Side-chain changes in a minibinder against an AB hydrolase-1 domain-containing protein

A single tryptophan stands among the small and aliphatic side chains of a mostly helical site that is also rich in arginine. The site belongs to the target, an AB hydrolase-1 domain-containing protein from Burkholderiaceae, and the binder is a helical protein of 63 residues. All structures and binding effects described here, however plausible, are computed rather than measured.

Target sequence: MQREPIDYPADALPTRDDHVRTVDGWTLPVTVTSPGLGAHGTVVICSALGVPRQFYAAFARALCLAGWRVVTFDYRGIGEAAATGPGTPRFADWGRHDIDAVLKWVHDTLVPEGCSGRRLVVLGHSAGGQLAGLAPHIVHADALVHVAVSLANARLWPWRGPLTRPQLAWLLQVRIPLAVARVRGGMLPLAAVGMGPMAIPAAILGDWARFARRRGYLFARRAGLDTSRYPRLAVPLLAWGFDDDPMAPANAIDALIAQLPATRVTRRQVNGAALGAKGVGHMGFFRASSGAPWWRETVAWLDALA

Starting binder sequence: DDEDEEYWAAIQSKMPDSDLAALIEVAGEGNPALDRRMRELLKEGTPEARREAARLIYRNLLA

This is the structural model for those sequences.
């Protein structure tokens, strides 16, 4: 007798869509992936540069099957929020406004509903982890998870590796400034600068490159950003890095962690060639086909917060 | 900090003429005096002239 394949009817999927409005008038799409009553807590995933929330769907489902509610969302100018508010999106707005609005909404609305545990975990991927501390409501986070979160100071890049210091210097001083100028305030495909397949507002990439040219990155005095909350976050932090990641070398990850001196750090550095023909790189943590050892370890770490 | 200007000027001054010329065109757009000055420095071509052109590019485009 042949075994029947498991059938997952569409209404059995634990996801729904909603919207969050920022104080400055942007509407951000959110997706809630929830195990229902008795969730262990809530994980908010803050996307990498230009990455829409759907990229994280497989990882969100894995966390949900392990008992965690997951919130994913699009920043202003990205995905389904490409044109849902006034003004030109700026890179720091993703932290101080967009992440903040989602954290407030989760804290005020979702955490009280249907969770036996009240834990709020903020997971940052790359830029999302860099920017989350700009959000006033980051103070409600009970734990942080970082995936490929570096201090993007070009002086920290190695002389050898998948992206070298001279290669990054050329990108920041030549390729990005010329690409940004050419689109005259429009959308810029990141493929034009070798930074992935997505398109973003050119002003955002210009902002990111300007910060990356500064010794202190977002933390430089001339950046004019309120970074006062970063040293006060006294929570557990799980920080992942991969040796084959061109955009998050290990010493730049460690420099970012140094901006979070009150955190209790669990630090993981992985040989990115260990699984899959392509290695892991900047994005591969979230691919289901890359295997699950860091997914399983992340779930175990989250569960131990109890 | 002025350390960032000098750091980037030192690196950029060693880049190919084609890269510097493209950056000069963008940085000098709408500013004929600045455009002329940077082009003169690139034509002069000494290490010191290239570094000064790079400082001007930094101040007007990259800072």
């Amino acid at each position: 007798m042949q075994r029947e394949p498991i059938d997952y009817p569409a209404d059995a999927l634990p996801t729904r869509d909603d919207h969050v409005r920022t104080v400055d008038g942007w509407t951000l799409p959110v997706t809630v992936t929830s195990p229902g009553l008795g969730a262990h807590g809530t994980v908010v995933i803050c996307s990498a540069l230009g990455v829409p929330r759907q990229f994280y769907a497989a990882f969100a489902r894995a966390l949900c099957l392990a008992g965690w509610r997951v919130v994913t969302f699009d920043y202003r100018g990205i995905g389904e929020a490409a044109a849902t508010g006034p003004g030109t999106p700026r890179f720091a707005d993703w932290g101080r406004h967009d992440i903040d609005a989602v954290l407030k909404w989760v804290h005020d609305t979702l955490v009280p509903e249907g969770c036996s545990g009240r834990r709020l975990v903020v997971l940052g991927h790359s830029a999302g982890g860099q920017l989350a501390g700009l959000a006033p409501h980051i103070v409600h986070a009970d734990a942080l998870v970082h995936v490929a979160v570096s201090l993007a100071n070009a002086r920290l890049w190695p002389w050898r590796g998948p992206l070298t210091r001279p290669q990054l210097a050329w990108l920041l001083q030549v390729r990005i400034p010329l690409a940004v100028a050419r689109v005259r305030g429009g959308m810029l495909p990141l493929a034009a600068v070798g930074m992935g397949p997505m398109a973003i507002p050119a002003a955002i990439l210009g902002d990111w490159a300007r910060f990356a040219r500064r010794r202190g990155y977002l933390f430089a005095r001339r950046a004019g950003l309120d970074t006062s909350r970063y040293p006060r976050l006294a929570v557990p932090l799980l920080a992942w890095g991969f040796d084959d990641d061109p955009m998050a070398p290990a010493n730049a990850i460690d420099a970012l962690i140094a901006q979070l001196p009150a955190t209790r750090v669990t630090r993981r550095q992985v040989n990115g060639a260990a699984l899959g023909a392509k290695g892991v790189g900047h994005m591969g943590f979230f691919r289901a086909s890359s295997g699950a050892p860091w997914w399983r370890e992340t779930v175990a770490w989250l569960d131990a917060l109890a | 900090d002025d350390e960032d200007e000098e750091y980037w000027a030192a690196i950029q001054s060693k880049m190919p003429d084609s890269d510097l010329a493209a950056l000069i065109e963008v940085a000098g757009e709408g500013n004929p005096a600045l455009d002329r000055r940077m082009r003169e420095l690139l034509k002069e071509g000494t290490p010191e002239a290239r570094r000064e052109a790079a400082r001007l590019i930094y101040r007007n485009l990259l800072a």

The binder's first helix meets target Arg155 and Arg213 to Arg215, and places Trp8 against target Ala154, Ala169, Gln173 and Arg213. Its second helix covers target Trp170, Val174, Leu178 and Ala181, while its C-terminal end lies over target Pro177. Every change is made in the binder and compared with the parent sequence, the best design up to that point.

In the first trial, Leu23Glu is expected to be a much weaker binder. Leu23, in the second helix, rests against target Val174 and Leu178, and the variant cannot be placed with confidence. Burying a carboxylate against these hydrocarbon side chains is probably costly.

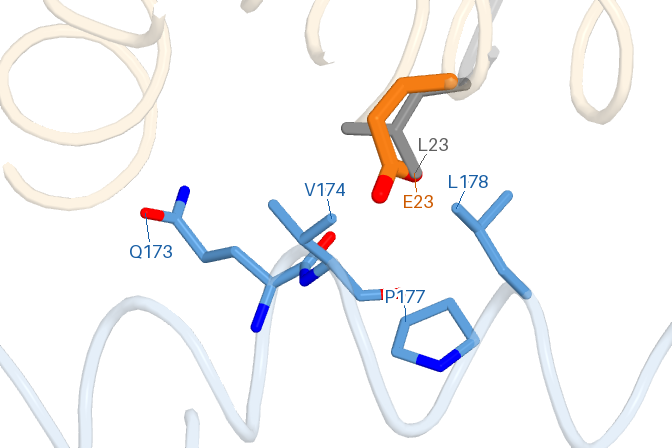
Leu23Glu on the parent pose near target Val174 and Leu178, with the old side chain gray, the new one orange and target residues blue. The close-ups each come from a single predicted structure, whose polar contacts are dashed; the discussion ignores those that don't recur across predictions.

With Glu3Arg, predicted affinity is far lower. Glu3, in the first helix, forms a salt bridge with target Arg215. No reliable pose emerges for the variant, plausibly because the bridge is lost and two positive charges would meet.

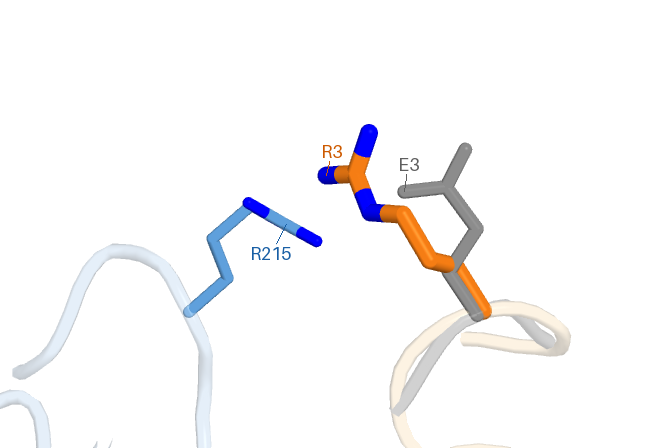
Glu3Arg on the parent pose, beside target Arg215.

Asp4Ile+Glu29Tyr comes out far behind in the prediction. Asp4 pairs with target Arg155, touches Arg214 and hydrogen-bonds to the Arg215 backbone, while the loop residue Glu29 pairs with target Arg184. Neither replacement can form a salt bridge, but the pose is uncertain and the loss cannot be assigned to either change.

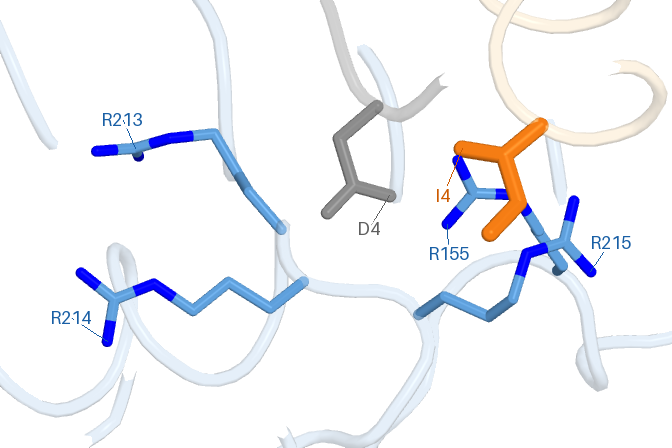
Asp4Ile on the parent pose, with target Arg155 and Arg213 to Arg215.

Asp2Pro is predicted to destabilize the complex severely. Neither residue keeps a steady contact with the target from this position at the start of the first helix, so the contacts offer no explanation.

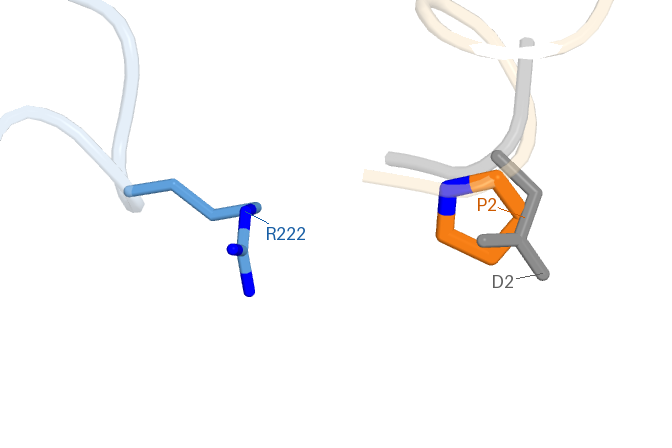
Asp2Pro and target Arg222.

Met15Leu is expected to be a stronger binder and becomes the parent sequence. Met15, in the loop after the first helix, contacts target Trp170, Gln173 and Val174. Leucine keeps only the last two, and a backbone hydrogen bond from binder Trp8 to target Gln173 disappears. The contacts do not account for the gain, although leucine stays hydrophobic and has less flexibility to give up on binding.

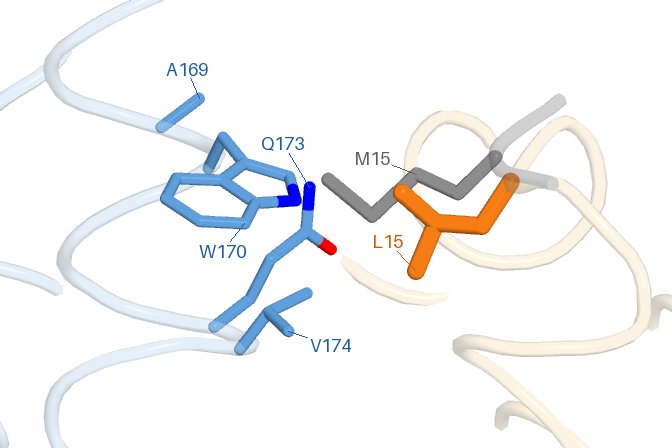
Met15Leu with target Trp170, Gln173 and Val174.

Glu29Arg falls far behind in the prediction. It replaces the salt-bridge partner of target Arg184 with a like charge, and the binder's placement becomes doubtful. Repulsion may contribute, but without a dependable pose the cause is unsettled.

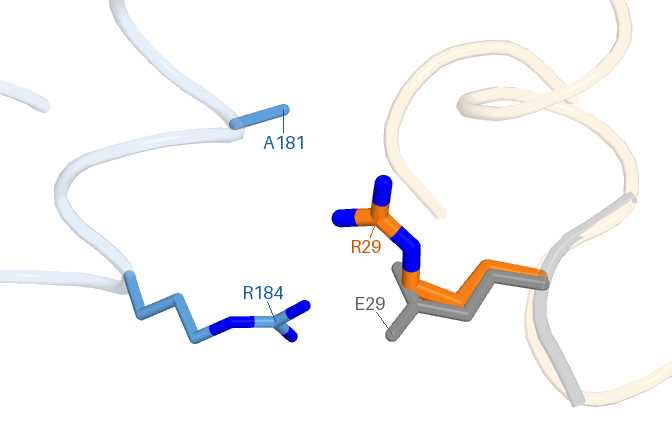
Glu29Arg on the parent pose, near target Ala181 and Arg184.

For Leu62Ile, predicted affinity is much lower. Leu62, in the last helix, lies against target Gln173, Pro177 and Arg213 and hydrogen-bonds to Arg213 through its backbone. The variant has no trustworthy pose. Isoleucine is the same size but branches next to the backbone, which may suit this position poorly.

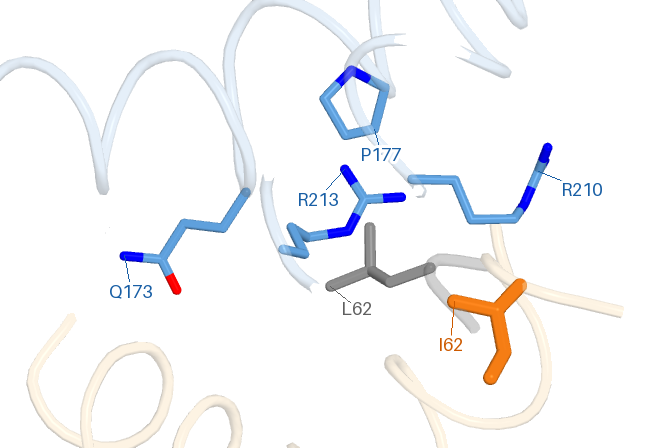
Leu62Ile on the parent pose, with target Gln173, Pro177 and Arg213.

Glu29Arg+Asp35Phe is predicted to stabilize the complex, and both changes are carried forward. The salt bridge to target Arg184 is lost, Arg29 only grazes target Ala181, and binder Gln12 gains a hydrogen bond to target Gln173. Position 35, in the third helix, has no lasting target contact before or after. Since Glu29Arg alone fares badly on the same parent sequence, Asp35Phe makes the difference in this pair, perhaps through the binder's own fold. Its effect without Arg29 is untested.

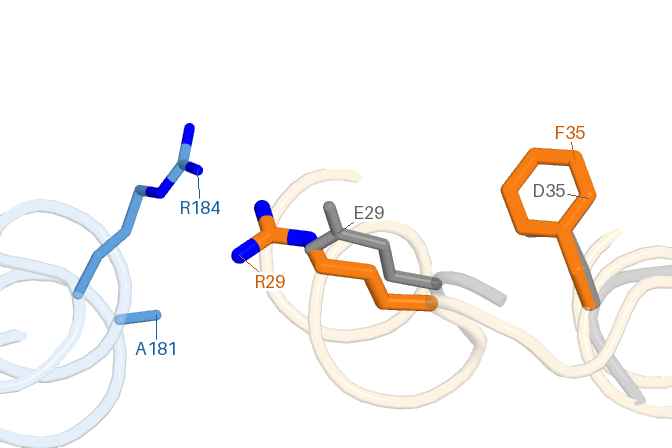
Glu29Arg+Asp35Phe, with target Ala181 and Arg184.

Tyr7Lys is expected to be a far weaker binder. Tyr7, in the first helix, lies against target Arg155, and an aromatic ring is a good partner for a guanidinium group. Lysine removes the ring and adds positive charge, which may explain why no convincing pose is found.

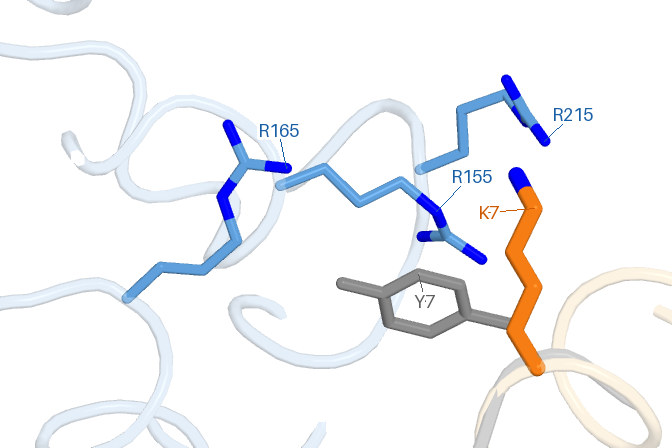
Tyr7Lys on the parent pose, near target Arg155, Arg165 and Arg215.

Glu3Met also lowers predicted affinity sharply. Methionine cannot keep the salt bridge to target Arg215, and the pose is again unreliable. With neutral and positive replacements both faring badly, the acid itself appears to matter.

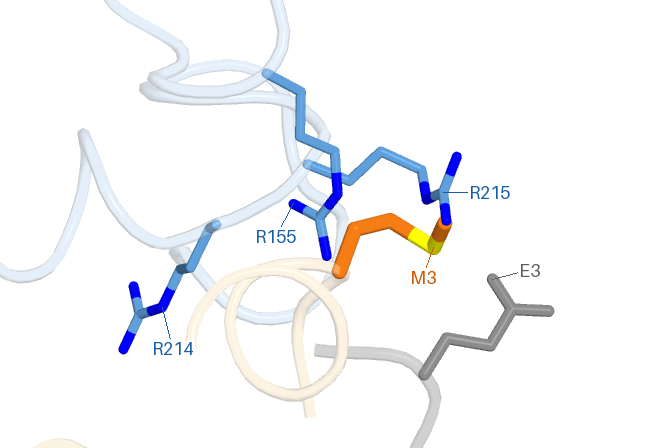
Glu3Met on the parent pose, near target Arg155, Arg214 and Arg215.

Ile11Phe comes out far behind in the prediction. Ile11, in the first helix, only brushes target Gln173, whereas phenylalanine contacts Ala169, Trp170 and Gln173. Binder Gln12 settles against Gln173 and Arg29 gains a hydrogen bond to the target Ala181 backbone, but binder Ala63 loses its backbone hydrogen bond to target Arg210. The ring may disturb the fit, though the contacts do not explain so large a loss.

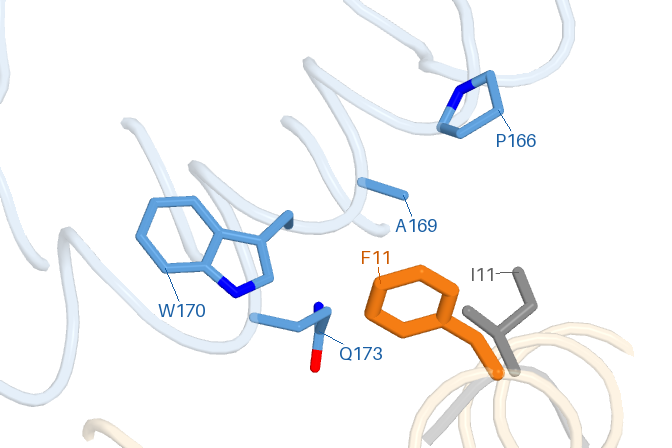
Ile11Phe with target Ala169, Trp170 and Gln173.

Leu62Ile, tried on the current parent sequence, is again predicted to destabilize the complex greatly. This time isoleucine is seen to keep the same contacts with target Gln173, Pro177 and Arg213, while binder Trp8 loses touch with target Leu172. Side-chain shape may therefore affect neighboring packing even when the direct partners stay the same.

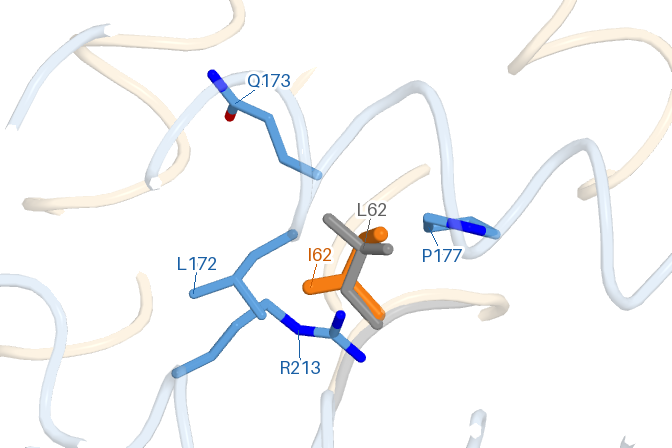
Leu62Ile with target Leu172, Gln173, Pro177 and Arg213.

Leu15Phe leaves predicted affinity about the same and is not retained. In the current parent sequence Leu15 contacts only target Val174, and phenylalanine adds Trp170 and Gln173. However, binder Trp8 loses target Leu172, and binder Gln12 loses its hydrogen bond to Gln173. The gains and losses may cancel.

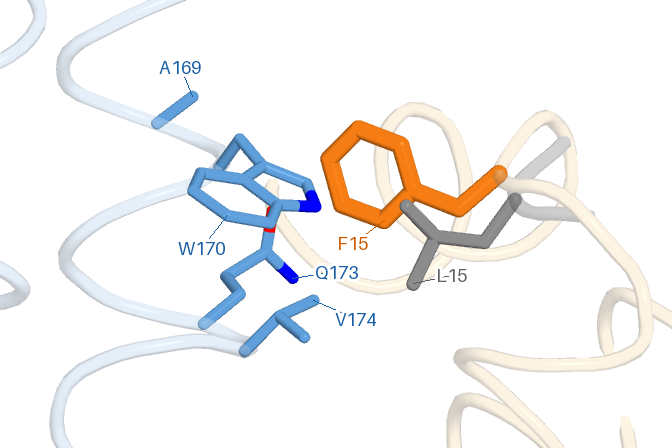
Leu15Phe with target Trp170, Gln173 and Val174.

Asp4Trp is expected to be a much weaker binder. The aspartate's contacts with target Arg155, Arg214 and Arg215 give way to a shifted pose, in which tryptophan touches target Ala154, Arg155, Leu168, Ala169, Leu172 and Gln173, with a backbone hydrogen bond to the last. Binder Glu3 switches from target Arg215 to Arg165, Tyr7 moves from Arg155 to Arg165 and Pro166, and Trp8 leaves Ala154. The new packing apparently cannot replace a small acid that helps hold the helix in position.

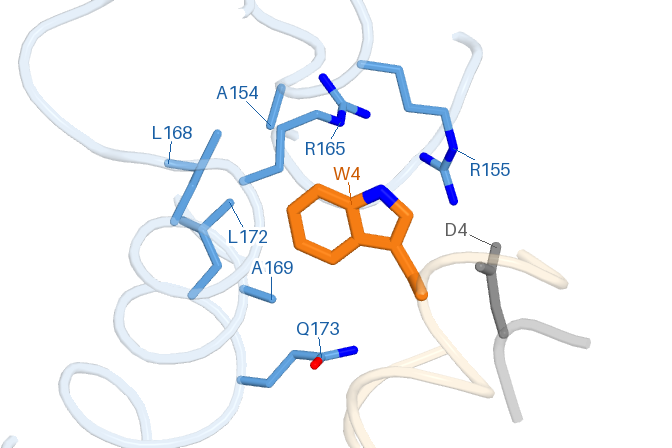
Asp4Trp, with the old binder laid onto the new pose, among target Ala154, Arg155, Leu168, Ala169, Leu172 and Gln173.

With Asp19Val, predicted affinity is higher, and the variant becomes the parent sequence. Asp19, in the second helix, hydrogen-bonds to target Trp170 and touches Val174, whereas valine makes nonpolar contact with both. Binder Leu15 regains Trp170, and Arg29 gains a hydrogen bond to the target Ala181 backbone. Removing a charge from this hydrophobic surface is probably worth more than the lost bond.

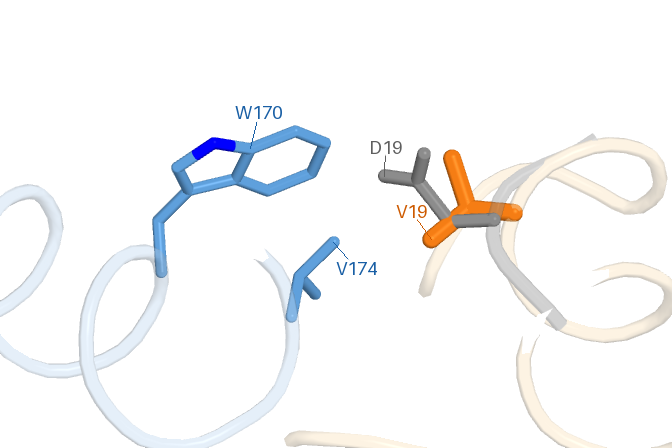
Asp19Val with target Trp170 and Val174.

Leu62Val+Ala63Gly is predicted to destabilize the complex markedly. In the parent sequence, Leu62 sits against target Gln173, Pro177 and Arg213, and the Ala63 backbone hydrogen-bonds to target Arg210. Valine is shorter and branches like isoleucine, while glycine may loosen the terminus. The pose is uncertain, and the two effects cannot be separated.

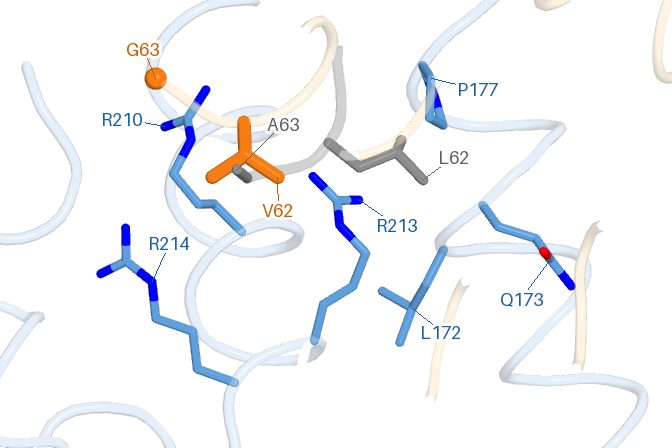
Leu62Val+Ala63Gly on the parent pose, with target Gln173, Pro177, Arg210 and Arg213.

The best design carries Met15Leu+Asp19Val+Glu29Arg+Asp35Phe. It comes out far ahead of the starting binder in the prediction, and its interface is modelled with confidence.

Final binder sequence: DDEDEEYWAAIQSKLPDSVLAALIEVAGRGNPALFRRMRELLKEGTPEARREAARLIYRNLLA

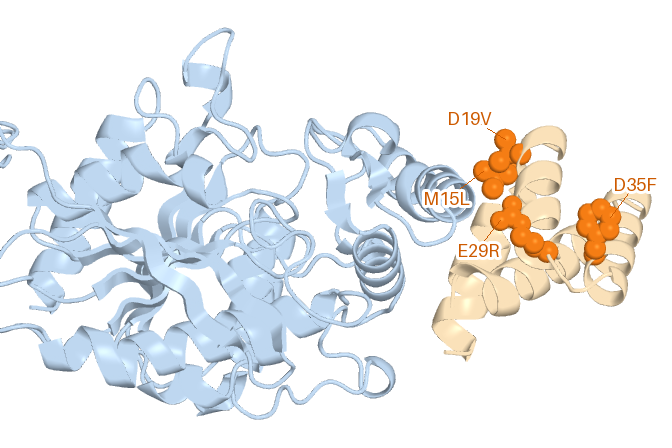
The final complex, with the target pale blue, the binder pale orange and side chains that differ from the start as orange spheres.

For this target, the predictions favor acids at binder positions 3 and 4, facing target Arg215 and Arg155, and the Tyr7 ring against Arg155. Along target Trp170, Val174 and Leu178, they favor hydrophobic binder side chains: leucine or phenylalanine at 15, valine at 19 and leucine at 23. Near target Pro177 and Arg213, they favor leucine at binder position 62. Binder Trp8, Ala22, Val26 and Leu61 also carry the modelled interface, but are never varied. Binder Arg29, which lies close to the like charge of target Arg184, is favored only together with Phe35.

The predictions disfavor positive charge at binder positions 3 and 7, loss of the acid at 3, bulky aromatics at 4 and 11, an acid at 23, branching next to the backbone at 62 and proline at 2. They favor matching charge and shape over simply adding contacts.